# Substitutions in a nanobody against CEMIP

The target is a segment of human CEMIP (UniProt Q8WUJ3): NDFAYIEVDGKKYPSSEDGIQVVVIDGNQGRVVSHTSFRNSILQGIPWQLFNYVATIPDNSIVLMASKGRYVSRGPWTRVLEKLGADRGLKLKEQMAFVGFKGSFRPIWVTLDTEDHKAKIFQVVPIPVVKKKKL

The starting binder is a nanobody (VHH) of 118 residues: QVQLVESGGGLVQPGGSLRLSCAASGFTFSDHDMIWVRQAPGKGPEWIAMIYDSGATMRDDSTKGRFTISRDNAKNTLYLQMTSLKPEDTALYYCARGWSEKSYHLVRGPGTQVTVSS

The predicted pose of the binder on its target:
Amino acid sequence: NDFAYIEVDGKKYPSSEDGIQVVVIDGNQGRVVSHTSFRNSILQGIPWQLFNYVATIPDNSIVLMASKGRYVSRGPWTRVLEKLGADRGLKLKEQMAFVGFKGSFRPIWVTLDTEDHKAKIFQVVPIPVVKKKKL
Amino acid sequence: QVQLVESGGGLVQPGGSLRLSCAASGFTFSDHDMIWVRQAPGKGPEWIAMIYDSGATMRDDSTKGRFTISRDNAKNTLYLQMTSLKPEDTALYYCARGWSEKSYHLVRGPGTQVTVSS
């Protein structure tokens, strides 16, 4: 499945380039504040653009990520998933979808789905402004 | 203040071996993943190997079996053992500190040149 998007409260955030896409949601208001993609050429080396981007995400943010196409599924960039709450040492398959959190704790709703054909997450995140997410 | 300094590069014949070192200072070395990267002229950077703070490693498949990453936390030093070197391994090799929540800056060394040629 080459089709990839992130959906927040009915609004879709599509991607046309192979790699990963990221949507950031303010955890206090539940509003999407950023949508950015990182193509494979960035992910191949030390992806300082991705590292810097994630480092500047405010605490109490919900961070959604999804793969598009044949993405770079190994390497230093994958450490970002662990920093946003994914289990350490997970191996990514040909597709991935992720709901993570920037903050000092790991909410129970943090979820990674990785599969060879299709990865999908549907989740309602409990915050002051409750939102449904579809990856 | 935070520094990474590579050494051990040089000219070597095909089939030869080199051991690269990366000396770290100014941060708690044992708390960080460490990465070796190479960049050949006219090409983008290419990740080679990573070693986790736990000691577990990940290597790029194209160099699997020929390059081995290791660390000595007591000496704040990262290593890359290269064997069976080929002309296509010619590149600037540098180390980098893995991402941390408190660092927004790329931390890498200036690199050490490896040239594989007859």
């Amino acid at each position: 499945n080459d089709f990839a998007y992130i959906e927040v409260d009915g609004k879709k955030y599509p991607s046309s380039e192979d790699g990963i896409q990221v949507v950031v949601i303010d955890g206090n208001q539940g509003r999407v504040v950023s949508h950015t993609s990182f193509r494979n050429s960035i992910l191949q080396g030390i992806p300082w653009q991705l590292f810097n981007y994630v480092a500047t995400i405010p605490d109490n943010s919900i961070v959604l990520m999804a793969s598009k196409g044949r993405y770079v599924s190994r390497g230093p960039w994958t450490r970002v998933l662990e920093k946003l709450g994914a289990d350490r040492g997970l191996k990514l398959k040909e597709q991935m979808a992720f709901v993570g959190f920037k903050g000092s704790f790991r909410p129970i709703w943090v979820t990674l789905d990785t599969e060879d054909h299709k990865a999908k997450i549907f989740q309602v995140v409990p915050i002051p402004v409750v939102k449904k997410k579809k990856l | 203040q935070v520094q990474l300094v590579e050494s051990g590069g040089g000219l070597v014949q095909p089939g030869g071996s080199l051991r690269l070192s990366c000396a770290a200072s100014g941060f708690t070395f044992s708390d960080h993943d460490m990465i070796w990267v190479r960049q050949a002229p006219g090409k983008g950077p290419e990740w080679i190997a990573m070693i986790y703070d736990s000691g577990a490693t990940m290597r790029d498949d194209s160099t699997k079996g020929r390059f081995t990453i290791s660390r000595d936390n007591a000496k704040n030093t990262l290593y890359l053992q290269m064997t069976s070197l080929k002309p296509e391994d010619t590149a600037l090799y540098y180390c980098a500190r893995g991402w941390s929540e408190k660092s927004y800056h790329l931390v890498r060394g200036p690199g050490t040149q490896v040239t594989v040629s007859s």

All structures and outcomes described here are computed, and none has been measured. Numbering runs sequentially along each chain and follows no antibody scheme.

The site is mostly helical. The target presents nonpolar surface at Ile46, Trp48, Phe51 and Pro76, along with positive charges at Arg79, Lys83 and Arg88. The starting nanobody meets it with all three binding loops (CDR1, CDR2 and CDR3) and with framework residues Val37 and Trp47. Each design below is compared with the best one so far, called the working design.

## Ala96Val

Swapping in Ala96Val is predicted to leave the nanobody an equally good binder. Ala96, at the base of CDR3, rests against target Ile46. Valine gives up that contact and only grazes target Trp48, while new contacts elsewhere include a hydrogen bond from binder Trp47 to the backbone of target Gln44. These changes may offset one another, and alanine stays.

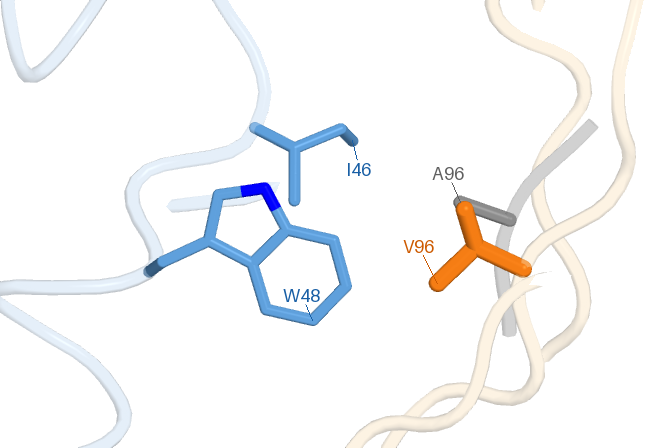
Ala96Val, with the old side chain in gray, the new one in orange, and target Ile46 and Trp48 in blue. The close-ups each come from a single predicted structure, whose polar contacts are dashed; only those that persist from model to model count as bonds in the text.

## Met50Trp

Computed against the working design, Met50Trp is negative for binding. Met50 in CDR2 lies against target Pro76. With tryptophan, the complex cannot be modelled reliably, so there are no new contacts to interpret. The double ring may simply be too bulky, and the substitution is dropped.

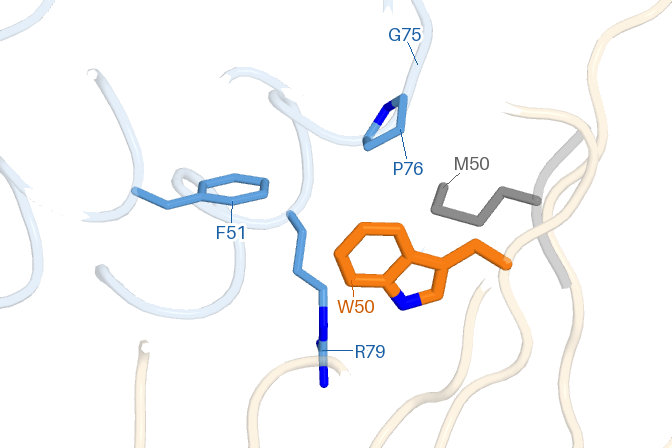
Met50Trp with target Phe51, Gly75, Pro76 and Arg79.

## Met50Tyr

The Met50Tyr variant shows a large gain in predicted affinity. Tyrosine keeps the contact with target Pro76 and also reaches target Arg79. Binder Trp99 now meets that arginine too, although binder Tyr104 leaves target Ala55.

An aromatic ring offers a flat face to both proline and arginine, which plausibly explains the gain. Since tryptophan fares poorly, size and shape seem to matter as well. Tyr50 enters the working design.

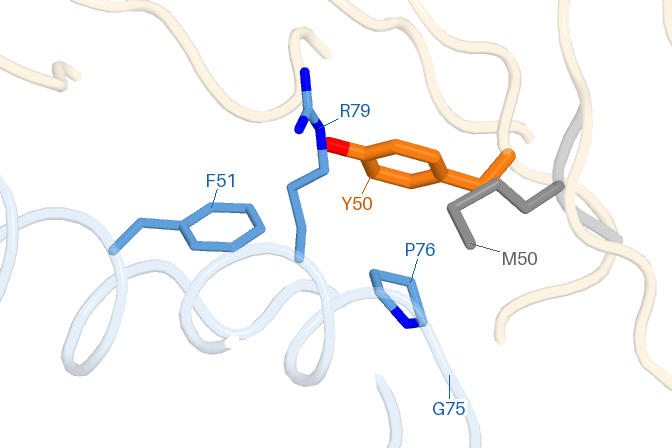
Met50Tyr with target Phe51, Gly75, Pro76 and Arg79.

## Gly98Lys

If Gly98Lys is introduced, binding is expected to weaken sharply. Gly98 in CDR3 just brushes target Phe51, and the lysine variant yields no dependable placement on the target. Crowding, repulsion from the site's positive charges, or loss of a backbone shape that needs glycine could each be responsible. Glycine is kept.

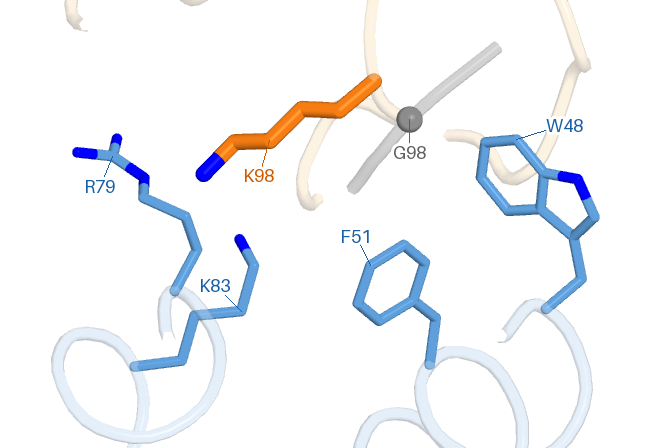
Gly98Lys with target Trp48, Phe51, Arg79 and Lys83.

## Ser103Gln

Swapping in Ser103Gln leaves predicted binding about as strong as before. Either side chain at this CDR3 position only skims target Ala55, which suggests that it contributes little. Elsewhere, binder Met58 and Glu101 gain packing contacts, while binder Asp61 loses a salt bridge and binder Leu106 leaves target Trp48. Serine remains.

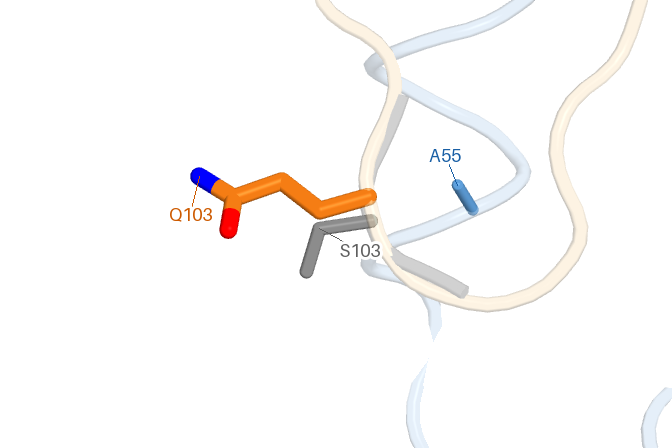
Ser103Gln with target Ala55.

## Ala56Asn

The computed effect of Ala56Asn on binding is flat. Ala56 in CDR2 has no persistent contact with the target, and asparagine reaches just far enough to brush target Arg88. A new salt bridge between binder Asp60 and target Arg74 brings no evident net benefit either. The working design is unchanged.

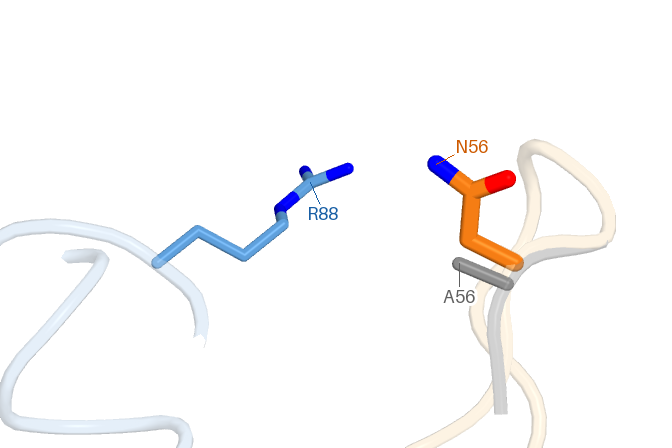
Ala56Asn with target Arg88.

## Ala56Asp

The Ala56Asp variant gains predicted affinity. Where alanine has no steady partner, aspartate forms a salt bridge with target Arg88. The asparagine design is a useful comparison: the two side chains are nearly the same size, but only aspartate is negative, so charge is the likely source of the gain. Asp56 is carried forward with Tyr50.

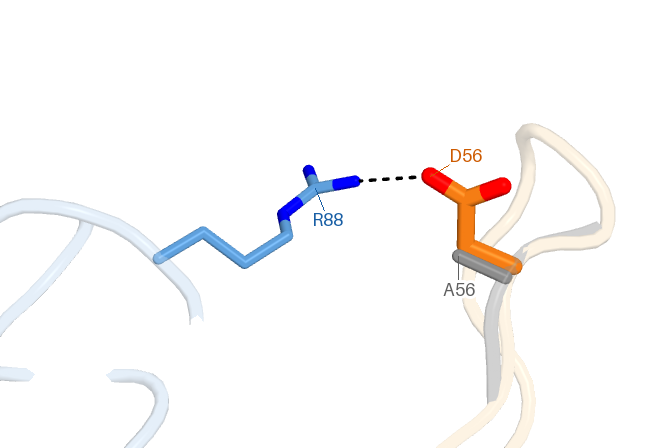
Ala56Asp with target Arg88.

## Leu106Ser

If Leu106Ser is introduced, modelled binding stays about the same. Leu106 in CDR3 sits against target Ile46 and Trp48, and serine keeps only the tryptophan contact. Binder Tyr104 also loses its packing against target Trp48 and Phe51. Leucine's nonpolar bulk appears less important than its contacts suggest, but serine offers no advantage and is not adopted.

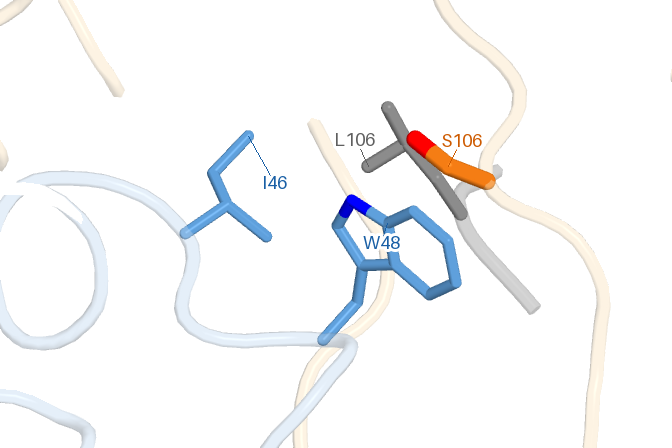
Leu106Ser with target Ile46 and Trp48.

## Leu106Gly

Swapping in Leu106Gly is predicted to give a comparable binder. With the side chain gone, the position loses target Ile46 and keeps only a glancing contact with target Trp48. Binder Ala96 also loses Ile46, and binder Met58 shifts from target Gly75 to Pro76 and Arg79. This tolerance again suggests that leucine contributes little, though it stays in the working design.

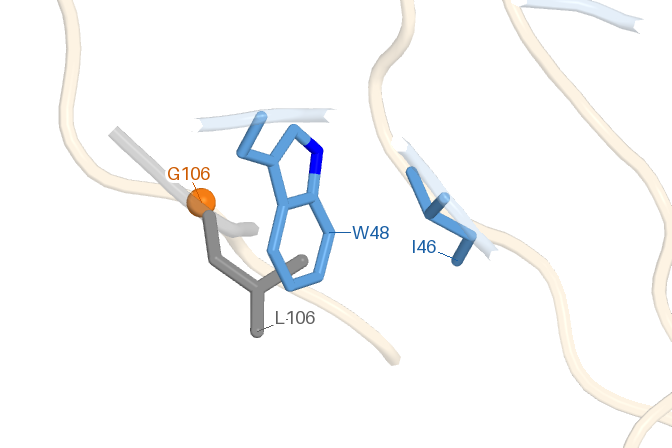
Leu106Gly with target Ile46 and Trp48.

## Tyr50Ile

Computed against the working design, Tyr50Ile is strongly negative for binding. Isoleucine still touches target Pro76 but no longer reaches target Arg79. Nearby, binder Tyr52 loses both its hydrogen bond and its packing with target Glu82. A shorter, branched side chain apparently cannot replace the ring, which may also help position the rest of CDR2. Tyr50 is retained.

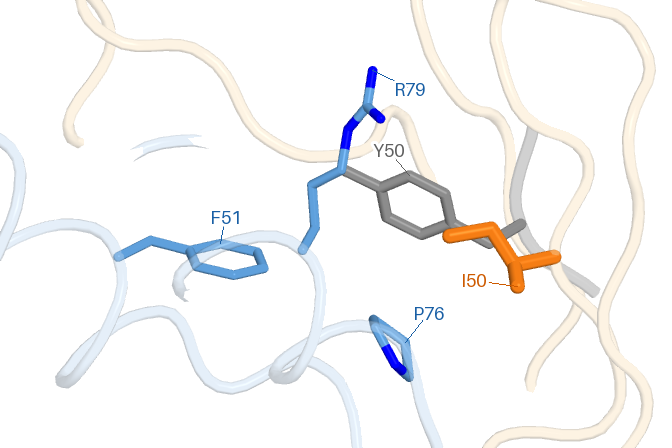
Tyr50Ile with target Phe51, Pro76 and Arg79.

## Leu106Asp

The Leu106Asp variant shows a slight gain in predicted affinity. Aspartate stays against target Trp48 and gives up target Ile46, while binder Tyr104 loses contact with target Phe51. These contacts do not explain the improvement. A negative charge might suit the generally positive site, but no salt bridge appears. Asp106 joins the working design.

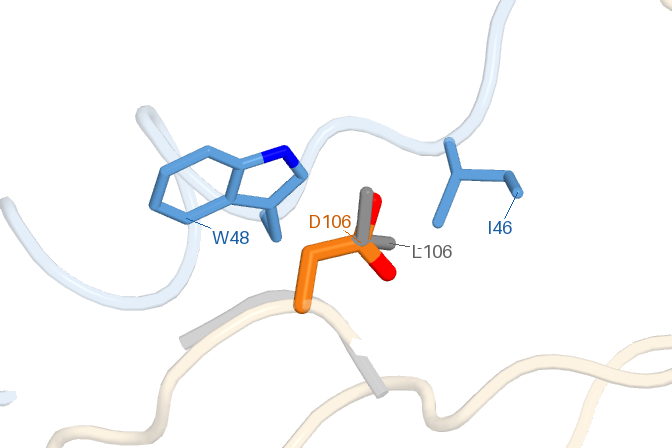
Leu106Asp with target Ile46 and Trp48.

## Tyr104Leu

If Tyr104Leu is introduced, binding is predicted to weaken. Tyr104 in CDR3 leans on target Trp48 and makes a backbone hydrogen bond to target Asn52. Leucine loses both interactions and instead rests against target Asn52 and Ala55. Binder Ala96 and Arg97 pick up contacts with Trp48, apparently without making up the difference. The tyrosine ring may help hold the backbone in place, and it is kept.

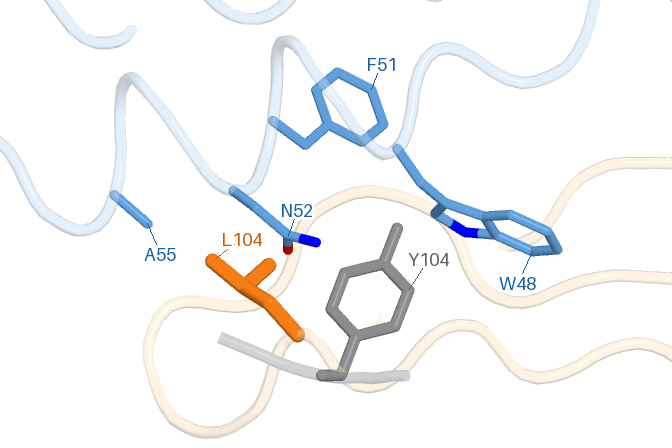
Tyr104Leu with target Trp48, Phe51, Asn52 and Ala55.

## Glu101Gln

Swapping in Glu101Gln is expected to make the nanobody a weaker binder. Glu101 in CDR3 forms a salt bridge with target Lys83, whereas glutamine makes only a backbone hydrogen bond to it. Binder Ile35, Ala96 and Trp99 also lose some packing. Because glutamine preserves the size and removes the charge, the missing salt bridge is a likely cause. Glutamate stays.

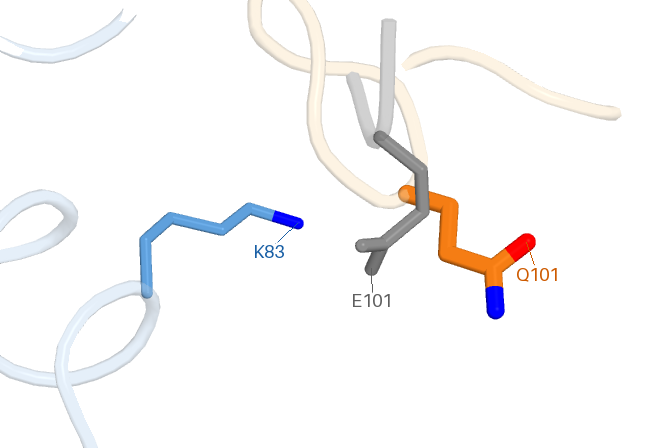
Glu101Gln with target Lys83, the old binder being overlaid on the new pose.

## Ala96Ile

The computed outcome of Ala96Ile is strongly negative for binding. Isoleucine keeps alanine's contact with target Ile46 and adds target Trp48. However, binder Ile35 loses target Pro76, binder Trp99 loses target Val80, and binder Asp56 loses its salt bridge to target Arg88, which pairs with binder Asp53 and Ser54 instead.

Valine is tolerated in the starting design, so the larger isoleucine may exceed the available room and shift the interface. An extra local contact can come at a cost elsewhere. Ala96 remains.

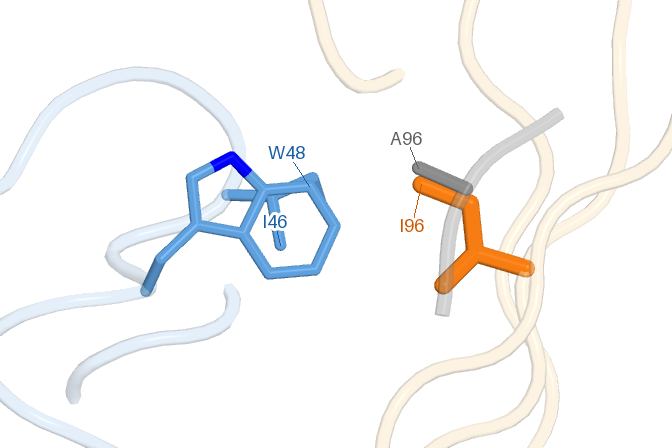
Ala96Ile with target Ile46 and Trp48.

## The final design: Met50Tyr/Ala56Asp/Leu106Asp

The best design in the series has this sequence: QVQLVESGGGLVQPGGSLRLSCAASGFTFSDHDMIWVRQAPGKGPEWIAYIYDSGDTMRDDSTKGRFTISRDNAKNTLYLQMTSLKPEDTALYYCARGWSEKSYHDVRGPGTQVTVSS

Its predicted binding is far better than that of the starting nanobody, and its interface is modelled with moderate confidence.

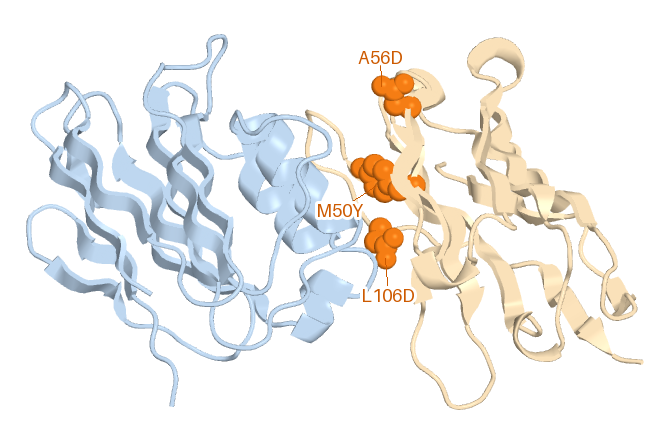
The whole final complex, with the target in pale blue, the binder in pale orange, and the side chains from Met50Tyr/Ala56Asp/Leu106Asp as orange spheres.

## What this target wants from a binder

The predictions favor well-fitted aromatic rings on the target's helices. Tyrosine is the best residue tried at binder position 50, where it finally lies against target Phe51, Pro76 and Arg79, and binder Tyr104 is preferred over leucine beside target Trp48. Binder Trp99 and Tyr52 also make broad contacts, with further packing from binder Ile35, Val37 and Trp47, although no substitution tests these positions.

The predictions also favor acidic side chains within reach of the target's positive charges: binder Asp56 for target Arg88, and binder Glu101 for target Lys83. Neutral amides do less well at both. The untested binder Asp33 pairs similarly with target Arg79. Binder position 106 is permissive, with a slight preference for aspartate.

The changes to avoid, according to the predictions, are tryptophan or isoleucine at binder position 50, isoleucine in place of the small Ala96, and lysine in place of Gly98.